# A nanobody against a Mangrovimonas lipocalin, swap by swap

The starting design is a 116-residue nanobody (VHH) that sits against the strands and loops of its target, a lipocalin family protein from an unclassified Mangrovimonas.

Target: MIKQNYLFWFLMLFILFSCSSNVEQGSSQNQNRALWGVWGHVALSIEGGDPITLYCPLILSVGATDFQEMRYYNDACESLDRTIGTYVFENSLITFQETDGPSYTSTVISLTDNEMVTQNIDSYSDEVMEHTWEKLDDI

Starting binder: QVQLQESGGGLVQAGGSLRLSCAASGNIYSIIRMGWYRQAPGKEREFVAGIINDSTRYADSVKGRFTISRDNAKNTVYLQMNSLKPEDTAVYYCAARISHRDDYYWGQGTQVTVSS

Folding the sequences together gives this model.
């Protein structure tokens, strides 16, 4: 995946600027910064259909190299369960690795300062799932 | 933890109807989607129907014959199966999706047998 046109182009640019061949570190951290923040999982679209609003959004906190997911337990949407791990973001693909747990991937379809859309294919239904995330105000 | 309990399976003649129920308990507020899946002997488990809020989706093989619905007060999802065919014979599983990833809780299953 690092062989994509964008990554090769970025590597050439950074190498020239830094006078060094160690451009991978700069590129990864720059791409990761766009993901940093606290995101609420607010909607789901199935097979390109109309978005379905989710009542209690899962909270995804993304740091420099780590993440935390919080799930709600009650009707006040208060978080009670927590999953933690690390992630890699390359070529629009986020690969999450839970601490002592499974790994999974999501494709970033769009990413702005306030909104992110990710996509996966449901392994049981083969449906294309698009997840809308809204960045929560500073917490 | 989410617990799912199916009921309503049984033996029915072709052309008949059955209604399956799936009661959810435990951490039900983490559930994004509820659905029904089935597995016939020697085959892989396949999607039948799913529901998020009021939005429903069906596998092509059951569209027009099966209806998924929910009762929020009872945290229960139903599968109304009409015009049953021998090909619908399977163990029917209730499932709850709890995240944007493929992370599911499953019931124990209920047998549906459609005789010709």
């Amino acid at each position: 995946m690092i062989k994509q046109n964008y990554l090769f182009w970025f590597l050439m640019l950074f190498i020239l600027f830094s006078c060094s061949s160690n451009v991978e570190q700069g590129s990864s951290q720059n791409q990761n910064r766009a993901l940093w923040g606290v995101w609420g999982h607010v909607a789901l679209s199935i097979e390109g259909g109309d978005p379905i609003t989710l009542y209690c959004p899962l909270i995804l906190s993304v740091g420099a190299t780590d993440f935390q997911e919080m799930r709600y337990y009650n009707d006040a949407c208060e978080s009670l369960d927590r999953t933690i791990g690390t992630y890699v973001f390359e070529n629009s693909l986020i690969t999450f690795q839970e601490t002592d747990g499974p790994s999974y991937t999501s494709t970033v379809i769009s990413l702005t300062d306030n909104e992110m859309v990710t996509q996966n294919i449901d392994s049981y239904s083969d449906e294309v799932m698009e997840h809308t995330w809204e960045k929560l105000d500073d917490i | 933890q989410v617990q799912l309990q199916e009921s309503g399976g049984g033996l029915v003649q072709a052309g008949g109807s059955l209604r399956l129920s799936c009661a959810a308990s435990g951490n039900i507020y983490s559930i994004i989607r509820m659905g029904w899946y089935r597995q016939a002997p020697g085959k892989e488990r396949e999607f039948v129907a799913g529901i998020i809020n009021d939005s429903t989706r069906y596998a092509d093989s059951v569209k027009g014959r099966f209806t998924i619905s929910r009762d929020n007060a009872k945290n229960t999802v139903y599968l109304q199966m009409n015009s049953l065919k021998p090909e619908d014979t399977a163990v029917y599983y209730c499932a709850a999706r709890i995240s944007h990833r493929d992370d599911y809780y499953w019931g124990q299953g209920t047998q549906v047998t459609v005789s010709s």

Residues are numbered sequentially along each chain, not by an antibody scheme. Every structure and binding change here is a computed prediction, unconfirmed by measurement.

The binder's CDR1 loop lies along target Tyr73 to Asp75, and CDR2 covers target Leu44, Ile46 and Ile52. CDR3 stretches from target Glu69 and Trp133 to the Asp122–Tyr124 segment, while the framework leans on target Tyr124 and Ser125. Each design adds one or two swaps to the running best, initially this starting design.

## CDR3 and the target's charged strands

Swapped into the running best, Ser99Arg impairs predicted binding. The serine only grazes target Leu58. Arginine forms a salt bridge with target Glu69 but also presses against the positive target Arg71, and that repulsion may outweigh the gain.

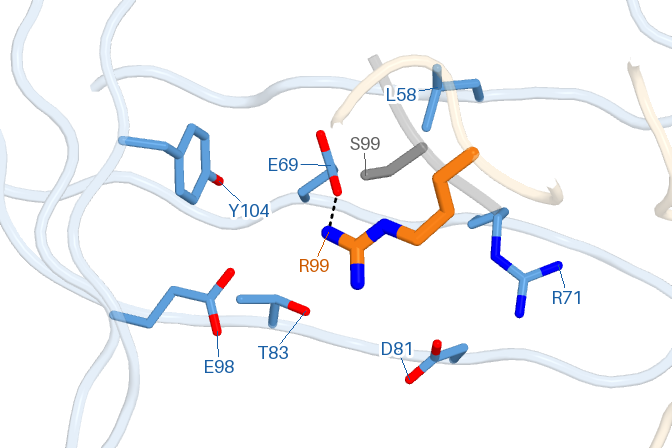
Ser99Arg near target Leu58, Glu69 and Arg71, with the old side chain gray, the new one orange and target residues blue. Each close-up shows one of several predicted models, with close polar atoms joined by dashes; only those that persist from model to model count as bonds in the text.

With Tyr104Pro, the modelled interaction is undermined. Binder Tyr104 hydrogen-bonds to target Asp122 and rests against target Tyr124. Proline keeps the Tyr124 contact but has no hydroxyl to offer Asp122, a likely cost. Binder Arg101 also loses its salt bridge to target Glu69.

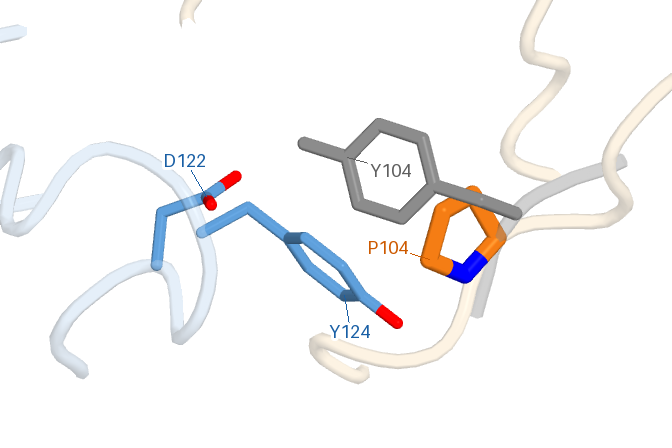
Tyr104Pro beside target Asp122 and Tyr124.

The Asp103Val variant is a stronger predicted binder and becomes the running best. The aspartate barely reaches target Arg71, whereas valine nestles against target Pro102 and Tyr104. A nonpolar side chain plausibly suits those rings better. Binder Ser99 also gains a hydrogen bond to target Glu69, though binder Arg101 loses its salt bridge there.

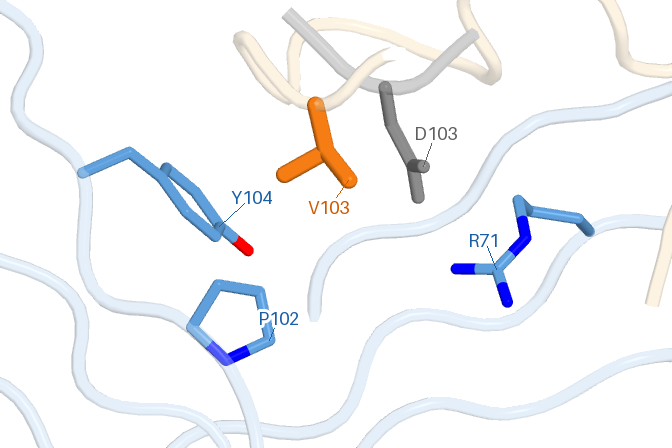
Asp103Val with target Arg71, Pro102 and Tyr104.

## CDR2, CDR3 and the surface around target Leu44

For Asn53Val with Ser99Pro, predicted affinity is higher, and both swaps are carried forward. Binder position 53 trades a hydrogen bond to the target Thr53 backbone for contact with target Ile52, Leu54 and Tyr55. Position 99 leaves target Leu58 and Glu69 to meet target Leu44, and its backbone hydrogen-bonds to target Asn120. Both new side chains suit a greasy surface, but neither can be credited alone.

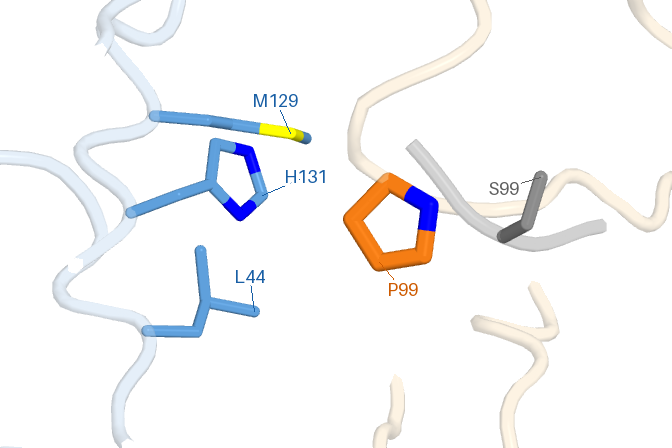
Ser99Pro near target Leu44, Met129 and His131, with the old binder laid onto the new pose.

Changing Pro99 to leucine, Pro99Leu, loosens the binder's predicted hold. Leucine still touches target Leu44 and reaches target Leu54 and His131, but the backbone hydrogen bond to target Asn120 disappears. Proline's compact ring may set a loop shape that matters more than extra contact.

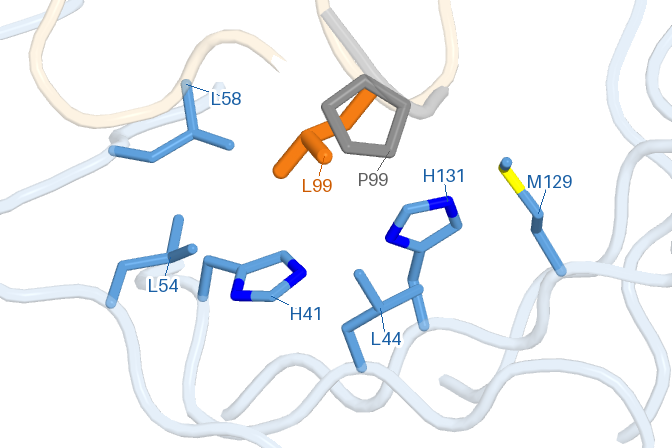
Pro99Leu among target Leu44, Leu54 and His131.

Swapped in together, Val53Ser and His100Met sharply impair predicted binding. Serine gives up valine's nonpolar contacts and only brushes target Ile52. Methionine stays near target Trp133 and Glu69 but loses histidine's hydrogen bond to that glutamate, along with its contacts to target Leu58 and His131. Either swap could be responsible.

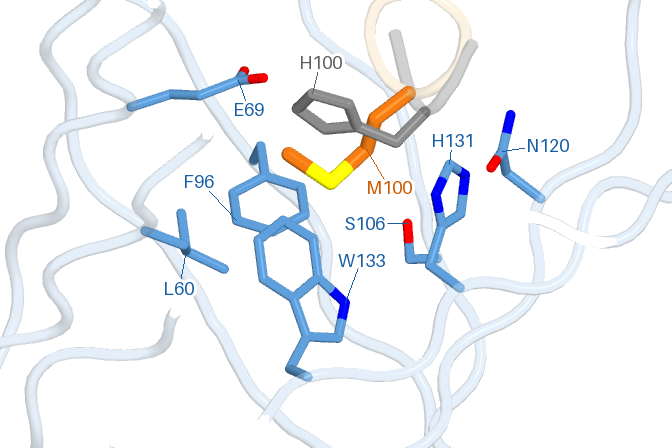
His100Met near target Glu69, His131 and Trp133.

With Ile52Trp, the modelled interaction is badly undermined. Binder Ile52 sits against target Leu44 and Leu54, while tryptophan meets target Leu44, Ile46 and Ile52. Binder Ser55 loses touch with target Ile52, so the bulky ring may displace its neighbours, though the contacts hardly explain so large a drop.

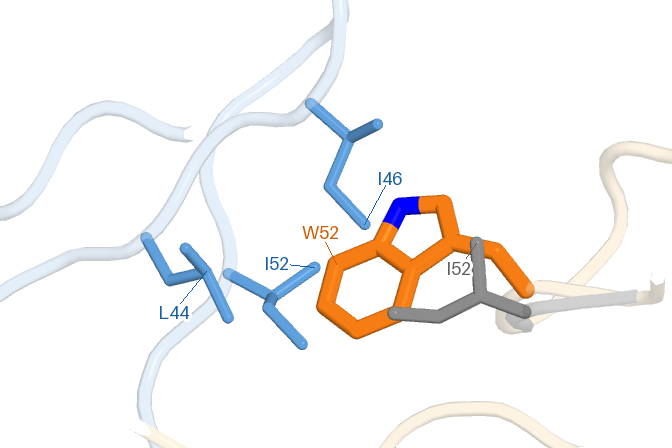
Ile52Trp against target Leu44, Ile46 and Ile52, with the old binder laid onto the new pose.

## The base of CDR3 and target Asp122

The Arg97Leu variant is a stronger predicted binder and takes over as the running best. Arginine's salt bridge with target Asp122 gives way to a glancing leucine contact. Meanwhile binder Tyr104 settles against Asp122, and binder Asp102 against target Ser123. Removing the long arginine may let these neighbours fit better, which would make the salt bridge less valuable than it looks.

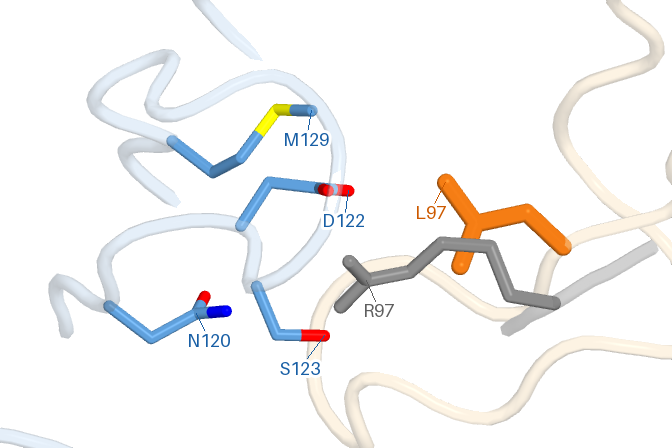
Arg97Leu near target Asn120, Asp122 and Ser123.

For Leu97Ile, predicted affinity is similar, so leucine stays. Leucine only skims target Asp122, and isoleucine makes no lasting contact. This fits the idea that the earlier gain comes from removing arginine rather than from anything particular to leucine.

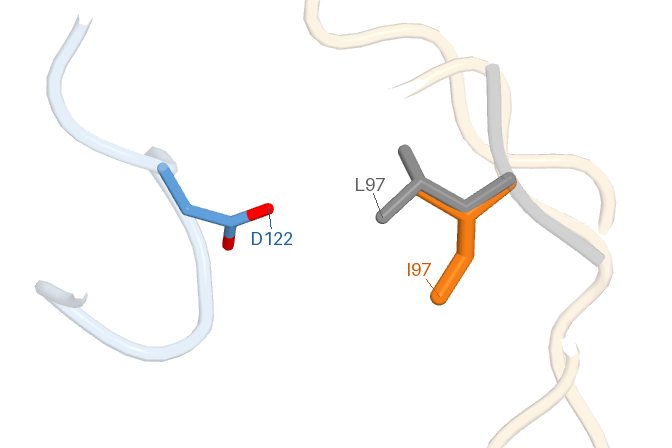
Leu97Ile beside target Asp122.

## Contacts around target Glu127 and Tyr124

The Arg57Lys swap leaves the predicted hold far looser. Both side chains form a salt bridge with target Glu127, but only arginine also lies against target Ile46 and Glu47. Its broad, flat guanidinium group apparently supplies a fit that charge alone cannot.

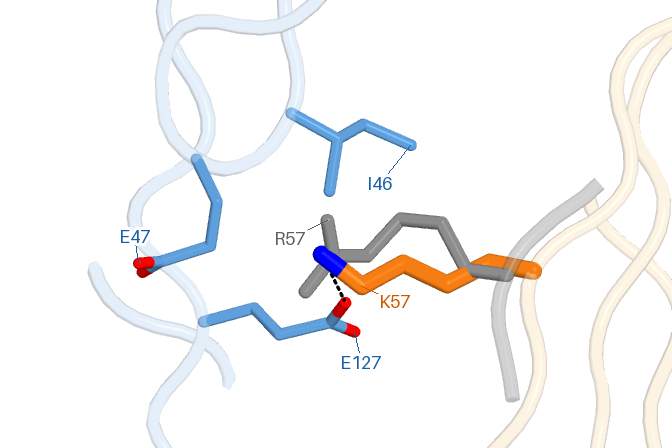
Arg57Lys with target Ile46, Glu47 and Glu127.

Introduced together, Tyr104Gly and Tyr105His severely impair predicted binding. Glycine loses the tyrosine's hydrogen bond to target Asp122 and its contact with target Tyr124. Binder position 105 has no stable target contact before or after. That makes position 104 the likelier cause, although the pair cannot prove it.

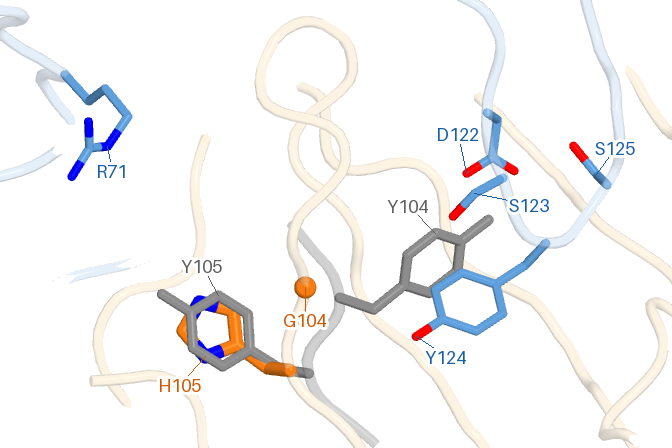
Tyr104Gly and Tyr105His near target Asp122, Ser123 and Tyr124.

## CDR1 and neighbouring loops

With Ser30Leu and Arg57Lys combined, the modelled interaction is greatly undermined. Binder Ser30 normally hydrogen-bonds to the backbone of target Tyr72, which a leucine side chain cannot do. No reliable pose emerges, so the new contacts are unknown. Since Arg57Lys is already very costly alone, this says little about Ser30Leu.

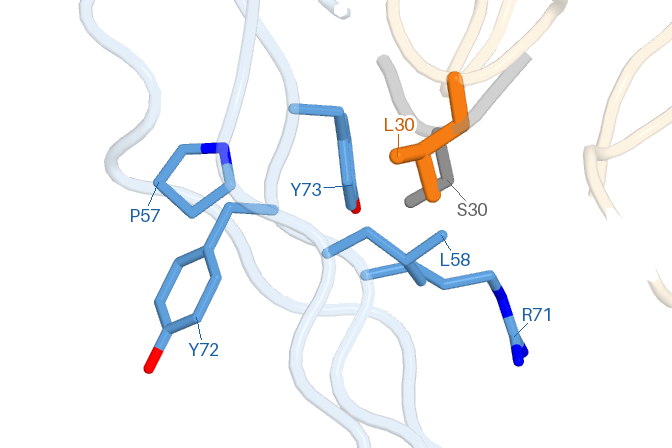
Ser30Leu near target Arg71, Tyr72 and Tyr73.

The Ile98Leu variant is a much weaker predicted binder. This CDR3 isoleucine only grazes target Leu58, and leucine holds no steady contact. Binder Arg57 also slips off target Ile46. These small changes do not explain the drop, though isoleucine's branching near the backbone may help shape the loop.

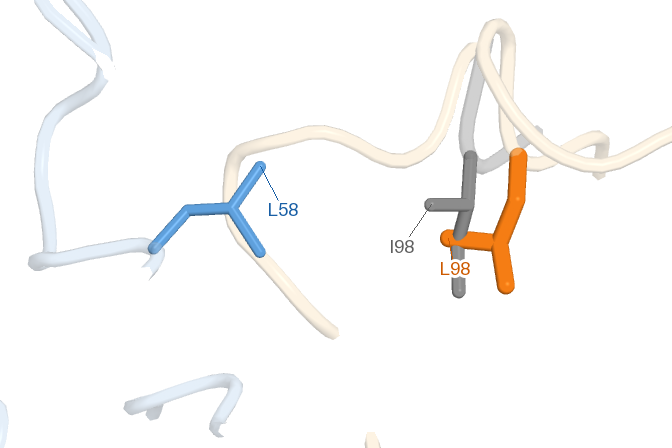
Ile98Leu beside target Leu58.

For Tyr29Lys with Arg33Leu, predicted affinity is far lower. Binder Tyr29 spreads along target Tyr72 to Asp75, while lysine keeps only Tyr73. Leucine forfeits Arg33's salt bridge to target Glu127 and scarcely reaches target Ile46. Binder Arg57 also loses contact around target Glu47 and Glu127. The blame cannot be divided between the swaps.

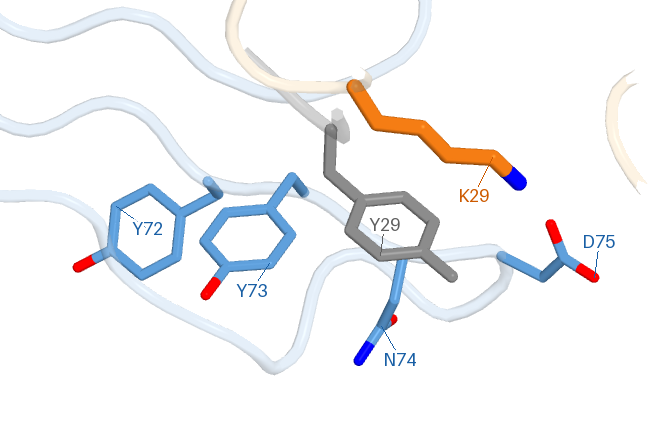
Tyr29Lys along target Tyr72, Tyr73, Asn74 and Asp75.

## The target's Ser123 loop and Leu44 patch

Asp102Tyr makes the predicted hold much looser. Although binder Asp102 lies near the like-charged target Asp122, it hydrogen-bonds to target Ser123, including its backbone. Tyrosine yields no trustworthy pose, so it is only an inference that the large ring disrupts this close polar fit.

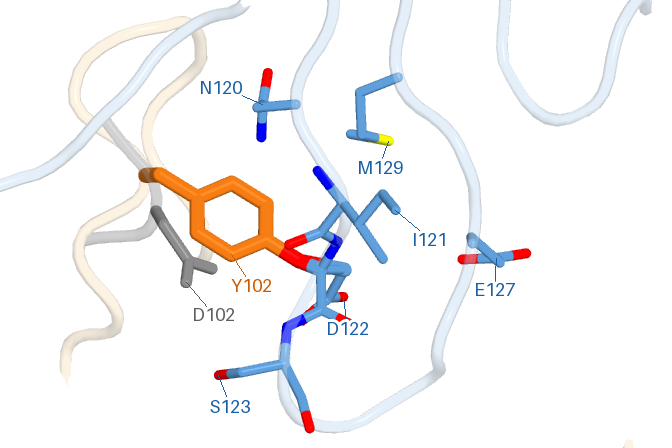
Asp102Tyr near target Asp122, Ser123 and Glu127.

Swapped into the running best, Tyr104Val strongly impairs predicted binding. Valine still touches target Tyr124 but loses the hydrogen bond and contact with target Asp122, and binder Arg101 loses a salt bridge to target Glu69. Like proline and glycine, valine lacks the reach and hydroxyl that seem to matter here.

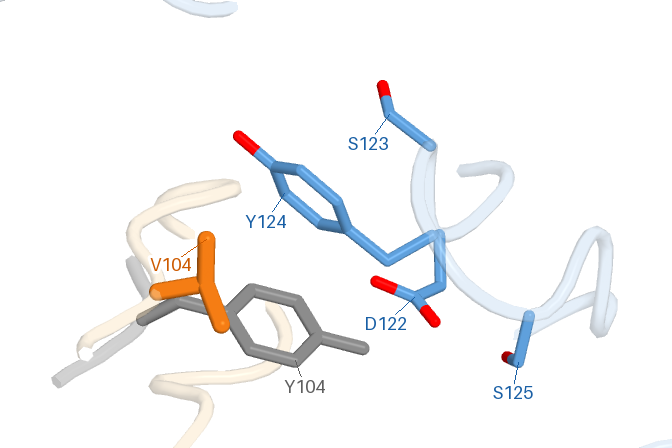
Tyr104Val beside target Asp122 and Tyr124.

With Ile52Pro, the modelled interaction is heavily undermined. In the running best, binder Ile52 fits against target Leu44, Ile46 and Ile52. Proline gives no dependable pose, and may distort the CDR2 backbone. Alongside the tryptophan result, this suggests the spot needs a particular shape as well as a nonpolar side chain.

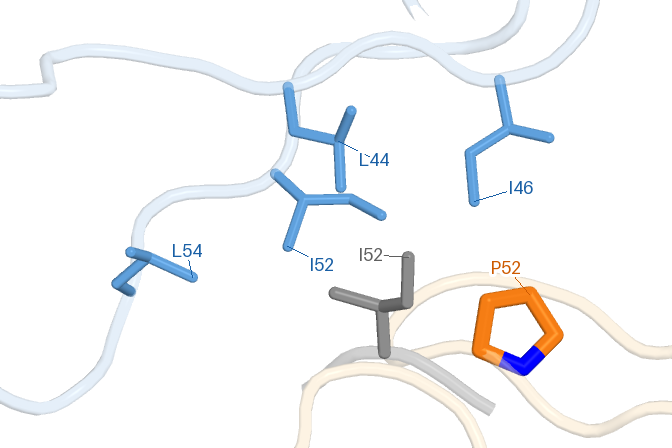
Ile52Pro near target Leu44, Ile46, Ile52 and Leu54.

## What this target wants

The best design overall carries Asn53Val, Arg97Leu, Ser99Pro and Asp103Val. It is predicted to bind far better than the start, with a confidently modelled interface.

Final binder: QVQLQESGGGLVQAGGSLRLSCAASGNIYSIIRMGWYRQAPGKEREFVAGIIVDSTRYADSVKGRFTISRDNAKNTVYLQMNSLKPEDTAVYYCAALIPHRDVYYWGQGTQVTVSS

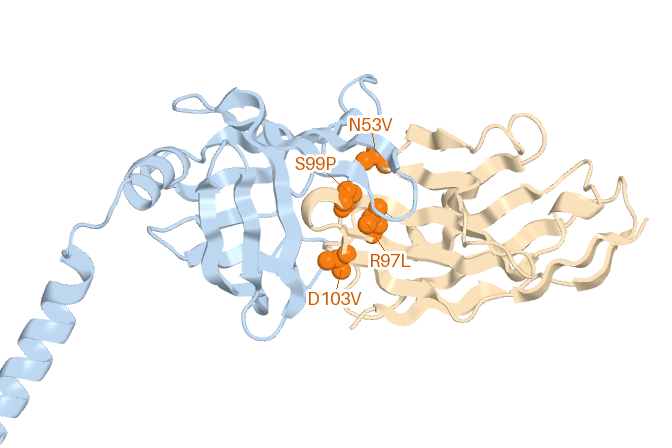
The final complex, with the target pale blue, the binder pale orange and side chains that differ from the start as orange spheres.

The predictions favor modestly sized nonpolar residues facing the target's Leu44, Ile46 and Ile52: binder Ile52, plus the jointly introduced Val53 and Pro99. They also prefer valine to aspartate at binder position 103, leucine or isoleucine to arginine at 97, and isoleucine to leucine at 98.

The polar anchors look specific. The models favor binder Arg57 at target Glu127, binder Asp102 at target Ser123, and binder Tyr104 spanning target Asp122 and Tyr124. Binder Tyr29, Ser30, Arg33 and His100 also carry the modelled interface, through an aromatic face, a small hydroxyl, a positive charge and a hydrogen-bonding ring, respectively, though each was changed only alongside another swap.

The predictions argue against arginine or leucine at binder position 99, tryptophan or proline at 52, lysine at 57, tyrosine at 102 and shorter side chains at 104. Throughout, they appear to reward a close fit more than an extra salt bridge.